# Side-chain changes in a minibinder against a nitroreductase

The target is a nitroreductase from Actinomycetes.

Target sequence: MASTLDVARRQTGTLQRVPVNVLEFAGNRYVVSMRGQTHWVRNLRTAERCTIRRRGRRQAYLAVELSEEQRSHIVAVYRDRWQVQRFFDQMPSSTDHPAFRLDPVENGGSHKSH

Starting binder: QPQLEGETEEQRIIRVFYQIQEDWEAWLDRENEENGEDADFDVDELRRFLLVEKGYSESDIRYWFKVMAPDN

All structures and binding changes here are computational predictions, not laboratory measurements.

## A69F

The first mutant puts phenylalanine at the binder's A69, a loop residue resting against the target's M1 and A2. Predicted affinity decreases sharply. The binder can no longer be placed reliably, so contacts offer no explanation, though the ring may lack room in these surroundings.

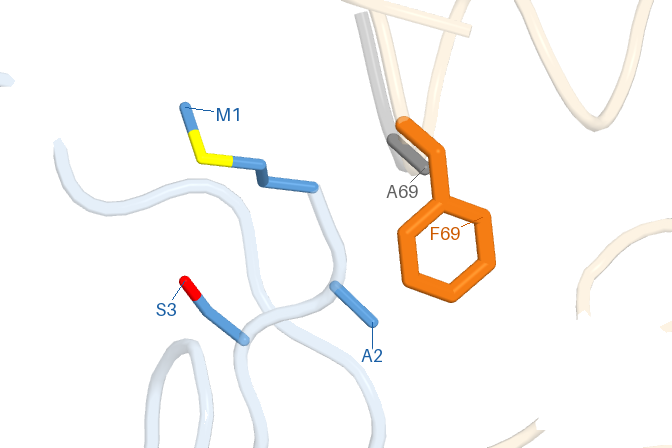
A69F near target M1, A2 and S3, with the old side chain gray, the new one orange and target residues blue. Here and below, any dashes link polar atoms that lie close in one sampled model; the text follows the consensus of the predictions, so the two can differ.

## Y18S + W24S + D40L + M68I

In binder helix 1, Y18 contacts target R35 and F87, and W24 contacts T4 and P19. The binder's loop residue D40 hydrogen-bonds to the backbone of target G56, while M68 in helix 3 covers target P19 and V20.

Together, the changes are computed to be unfavorable. Both serines and the leucine only graze the target, while I68 keeps V20 and adds a backbone hydrogen bond with target N21. Lost aromatic surface is a plausible cause, but no change is isolated.

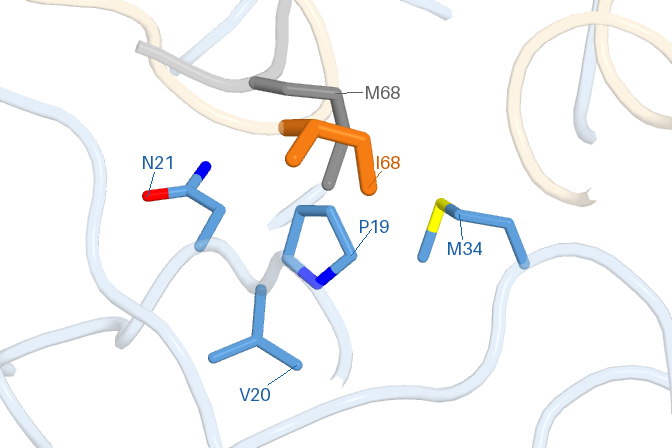
M68I with target P19, V20, N21 and M34.

## E25L

Binder E25, in helix 1, lies against target V18 and P19. With leucine there, predicted affinity is about the same. L25 leans on target R17 instead, perhaps trading one modest contact for another. The starting design remains the running best.

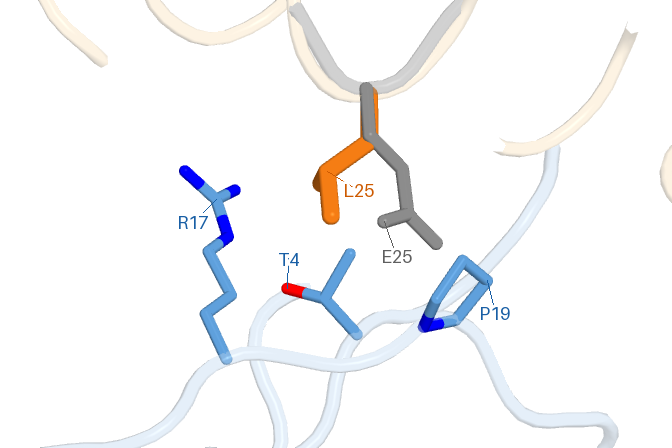
E25L near target T4, R17 and P19, with the old binder overlaid on the new pose.

## E10D + E37D + Y63D + M68L

Binder E10 (helix 1) and E37 (a loop) form salt bridges with target R86 and R58, respectively. In helix 3, Y63 hydrogen-bonds to target R86 and lies against it and F87, while M68 meets target P19 and V20.

Predicted affinity decreases. D10 and L68 keep their partners and D37 finds a salt bridge with target R17, but D63 makes no lasting contact. Losing the tyrosine is the likeliest cause, although the other changes may contribute.

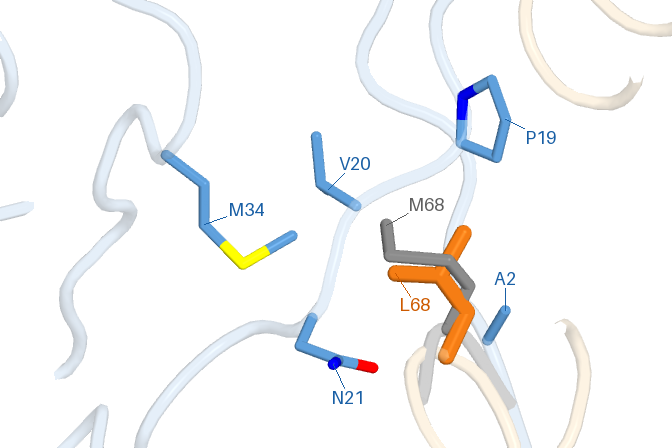
M68L among target A2, P19, V20, N21 and M34.

## F17W

Tryptophan replaces the binder's F17, which reaches from helix 1 to target M34 and F87. The change is computed to be strongly unfavorable. No dependable bound arrangement emerges; possibly this hydrophobic patch fits a phenyl ring but not the larger indole.

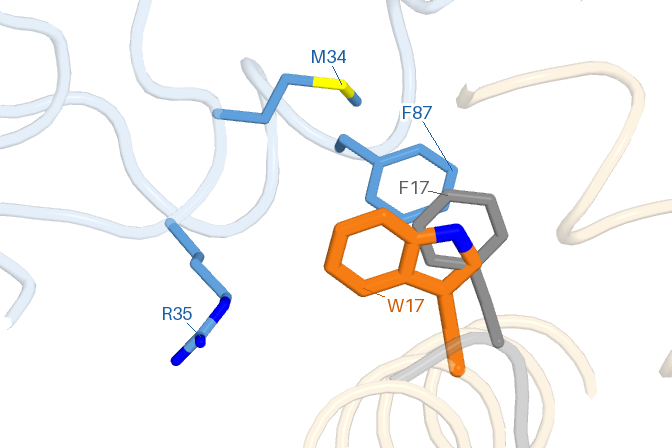
F17W beside target M34, R35 and F87.

## I14E

Binder I14, a helical turn earlier, nestles against target R86, F87 and Q90. With glutamate in its place, predicted affinity decreases steeply, and the binder's position becomes uncertain. Despite the nearby arginine, the site probably needs a nonpolar side chain, since burying a charge is costly.

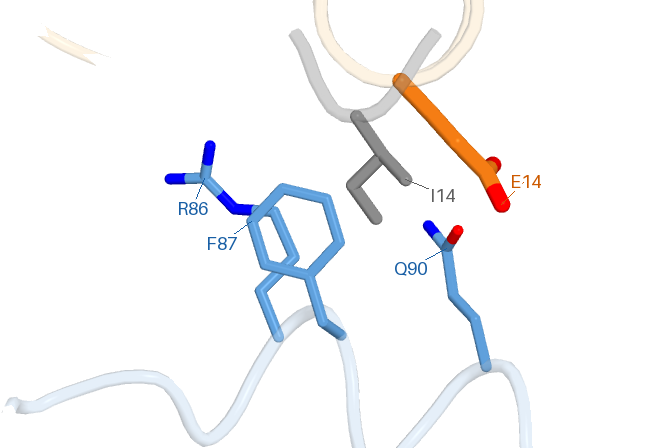
I14E facing target R86, F87 and Q90.

## N32M

Binder N32, farther along helix 1, only brushes target R17. Predicted affinity increases with methionine, and this mutant becomes the running best. M32 settles against R17, although binder W24 loses target T4. A flexible, nonpolar side chain likely suits the hydrocarbon stretch of the arginine.

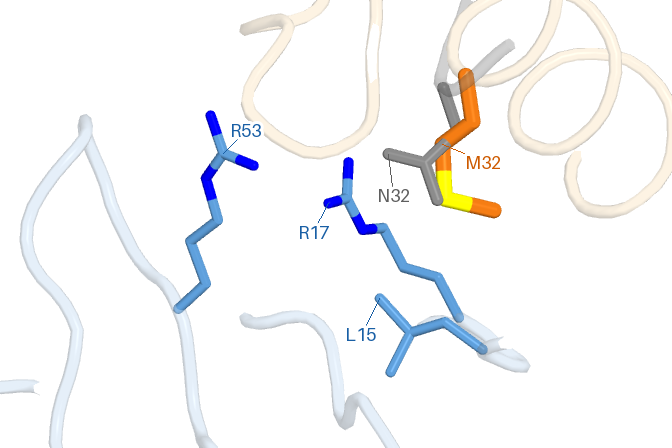
N32M with target L15, R17 and R53.

## D29P

Proline replaces binder D29, a helix 1 residue that forms a salt bridge with target R9. The change is computed to be unfavorable. P29 has no stable partner on the target, but the greater cost may lie in the backbone, because proline lacks the amide hydrogen that a helix uses for hydrogen bonding.

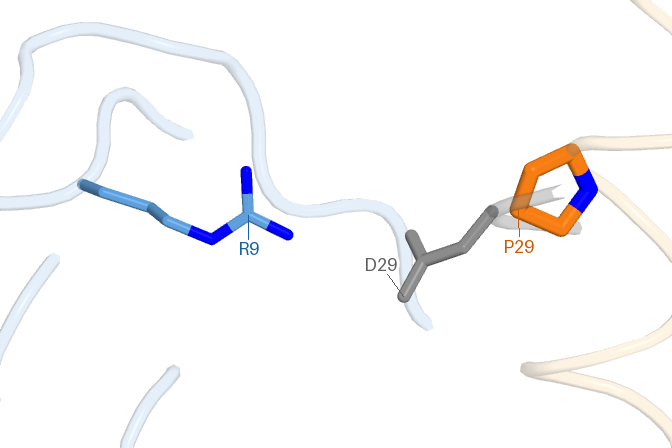
D29P opposite target R9.

## E22D

Binder E22 in helix 1 pairs with target R35, and aspartate shortens it by one carbon. Predicted affinity increases, so E22D joins N32M in the running best. The salt bridge persists and no new contact explains the gain; the shorter side chain may give up less freedom on binding.

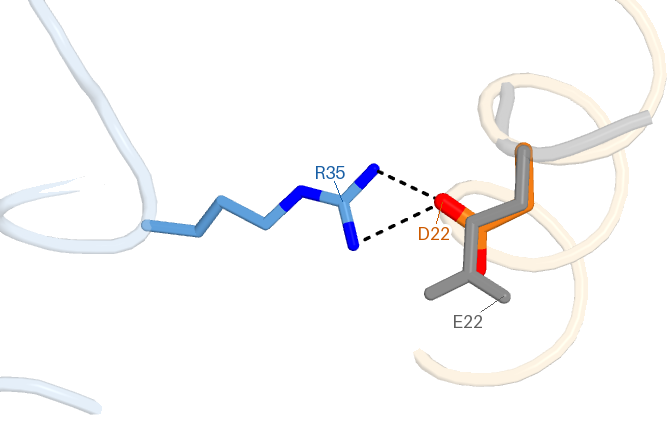
E22D opposite target R35.

## A69F with E22D and N32M in place

In the running best, binder A69 touches target A2. With phenylalanine there, predicted affinity decreases. F69 keeps A2, but binder I13, F41 and P70 lose their contacts with target R86, T4 and N21, respectively. Accommodating the ring seems to disturb the fit elsewhere.

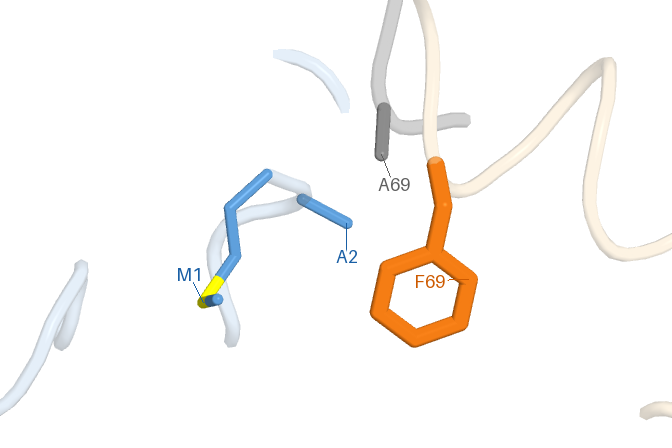
A69F next to target M1 and A2.

## I14M + Y63K + A69Y + P70I

Binder I14 and Y63 both contact target R86 and F87, with I14 also reaching Q90. In the binder's tail, A69 meets target A2, and P70 meets target N21 and W82.

This mutant is computed to be highly unfavorable, and its complex is too uncertain to read. A lysine near target R86 could be repelled, but blame cannot be assigned to any single change.

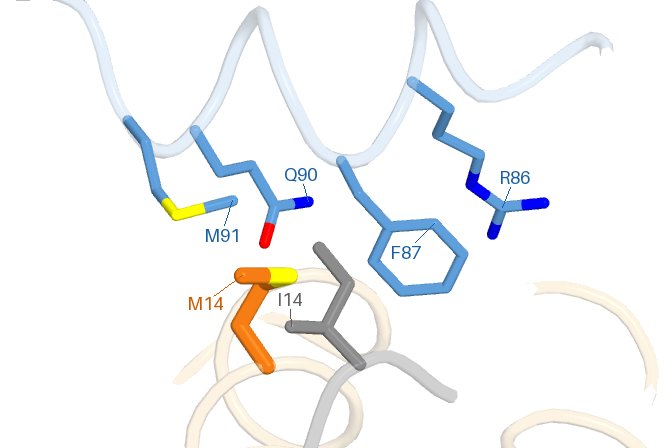
I14M with target R86, F87, Q90 and M91.

## A39K

The binder's loop residue A39 hydrogen-bonds through its backbone to target R53. Lysine leaves predicted affinity essentially unchanged and is not kept. K39 makes the same bond, which presumably depends little on the side chain.

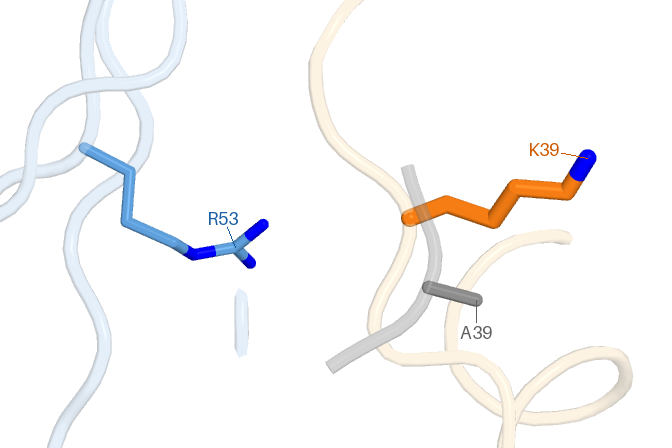
A39K near target R53, with the old binder overlaid on the new pose.

## W24V + E37I + A69F + N72F

Binder W24 rests on target P19, while E37 touches target L15 and makes backbone hydrogen bonds to R17 and R53. In the binder's tail, A69 contacts target A2, and N72 skims M1 and A2.

The combination is computed to be favorable, and all four changes enter the running best. V24 and I37 preserve the old contacts. F69 now reaches target P19 as well as A2, F72 lies against target A2 and R55, and binder D71 gains a hydrogen bond to the A2 backbone.

A69F alone decreases predicted affinity in both earlier settings, so context appears to matter. Shrinking W24 may free space near target P19 for the ring, though no mutant tests that pair separately.

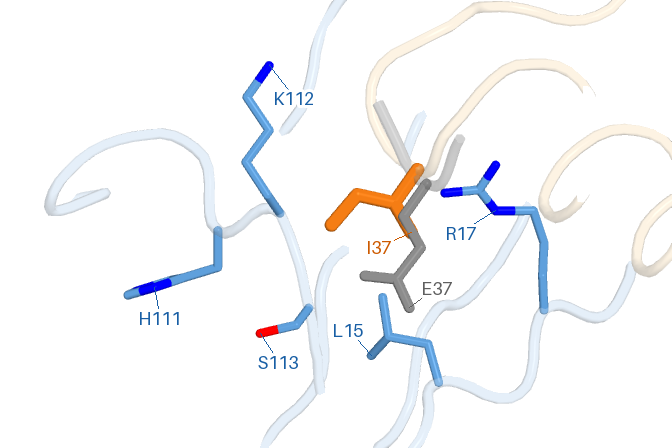
E37I with target L15, R17, H111, K112 and S113.

## Y18V

Valine replaces binder Y18, whose ring spans target R35 and F87. Predicted affinity decreases. V18 retains only R35, and binder I13 and I14 lose touch with target R86. Valine is probably too short to fill the ring's place.

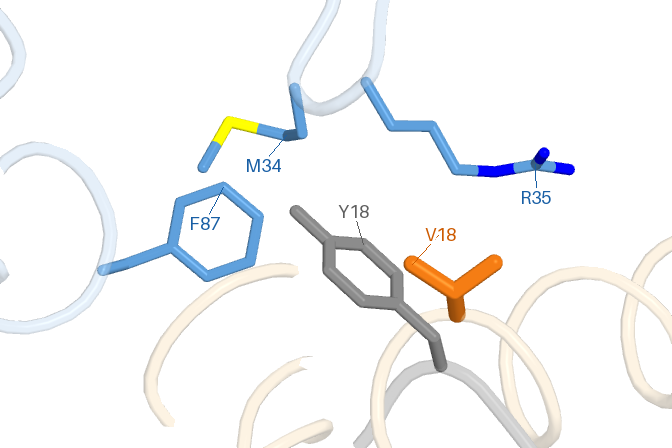
Y18V near target M34, R35 and F87.

## D29Y

Binder D29, the salt-bridge partner of target R9, now becomes tyrosine. The change is computed to be roughly neutral and is not carried forward. Y29 makes only glancing contact with R9, suggesting that the bridge is dispensable and that proline's penalty comes from distorting the helix.

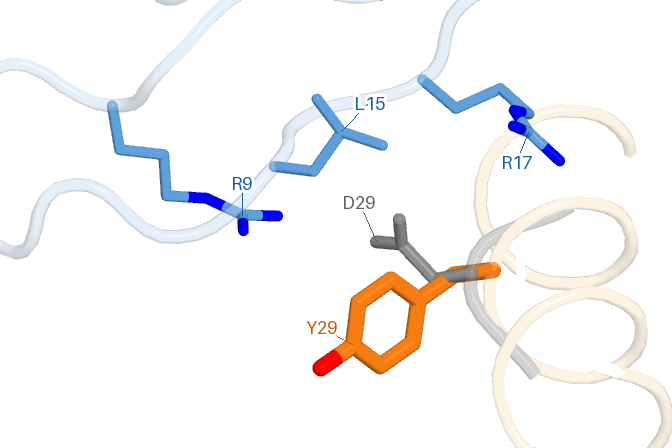
D29Y with target R9, L15 and R17.

## Y18F

This mutant removes the hydroxyl from binder Y18, beside target R35 and F87. Predicted affinity holds about steady, and the running best keeps tyrosine. F18 retains both partners and adds target M34 and M91. Set against Y18V, this suggests that the ring matters more than the hydroxyl.

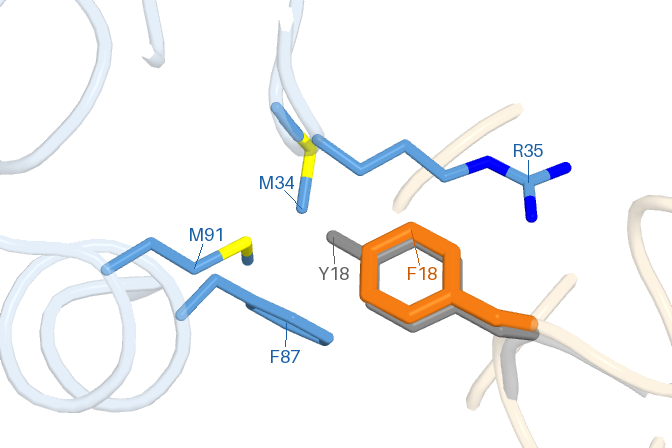
Y18F among target M34, R35, F87 and M91.

## R30Q

Binder R30 in helix 1 has no persistent contact with the target. Glutamine is computed to be about neutral and is not adopted. Q30 is equally uninvolved, and the bridge from binder D29 to target R9 disappears, again at no apparent cost.

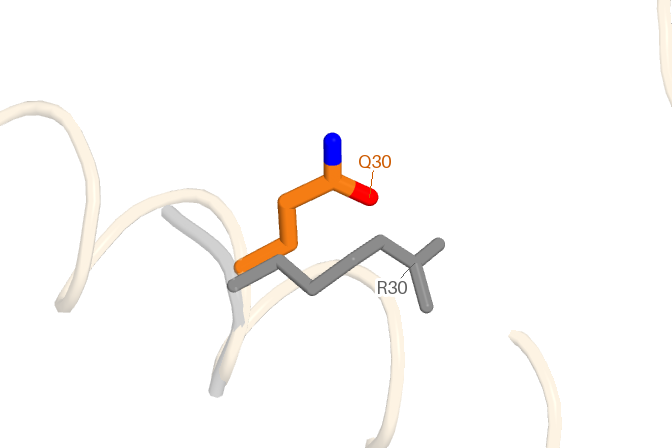
R30Q, with no target residue near enough to draw.

## Y18F + M32A + I37E + A39S

Binder Y18 contacts target R35 and F87, and M32 lies across target L15 and R17. In the binder's loop, I37 touches L15 and bonds through its backbone to target R17 and R53, which A39 scarcely reaches.

Predicted affinity decreases. F18 again broadens its contacts and the S39 backbone bonds to R53, but A32 and E37 both let go of L15, and A32 hardly meets R17. Since Y18F alone is neutral, lost nonpolar contact around target L15 and R17 is a reasonable explanation.

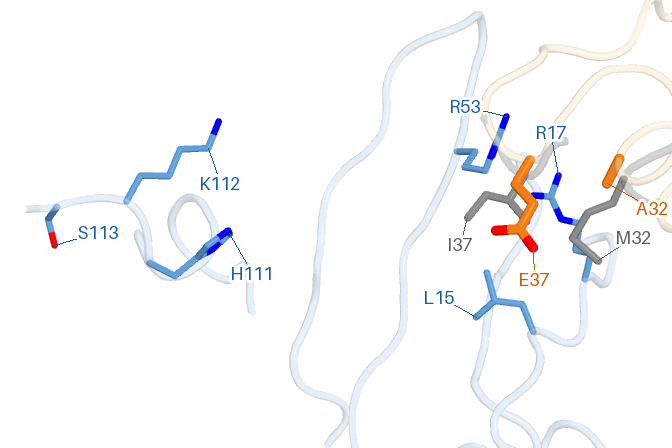
I37E and M32A with target L15, R17, R53, H111, K112 and S113.

## E22D + W24V + N32M + E37I + A69F + N72F

The best design overall carries these six changes, and its predicted affinity is far higher than the starting binder's.

Final binder: QPQLEGETEEQRIIRVFYQIQDDVEAWLDREMEENGIDADFDVDELRRFLLVEKGYSESDIRYWFKVMFPDF

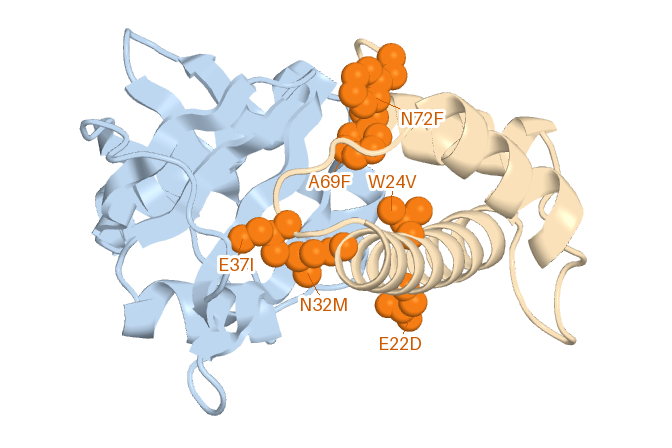
The whole final complex, with the target pale blue, the binder pale orange and side chains that differ from the start as orange spheres.

## What this target wants from a binder

The predictions favor a hydrophobic cluster around the target's M34, R86 and F87. The binder supplies isoleucine at 14, phenylalanine at 17 and either tyrosine or phenylalanine at 18. Binder Y63 probably belongs here too, although it changes only alongside other residues. Acidic binder residues flank the cluster: E10 pairs with target R86, and position 22, where aspartate is preferred to glutamate, pairs with target R35.

Near target L15 and R17, the predictions favor methionine at binder position 32, and possibly isoleucine at 37. Around target A2, P19 and R55, they favor binder F69 and F72 as part of a set with V24 and I37.

Judged by predicted affinity, the binder changes to avoid are glutamate at 14, tryptophan at 17, a small side chain at 18, proline at 29, and phenylalanine at 69 introduced on its own. Positions 25, 30 and 39 tolerate the substitutions tried, as 29 tolerates tyrosine, but none of these brings a computed gain.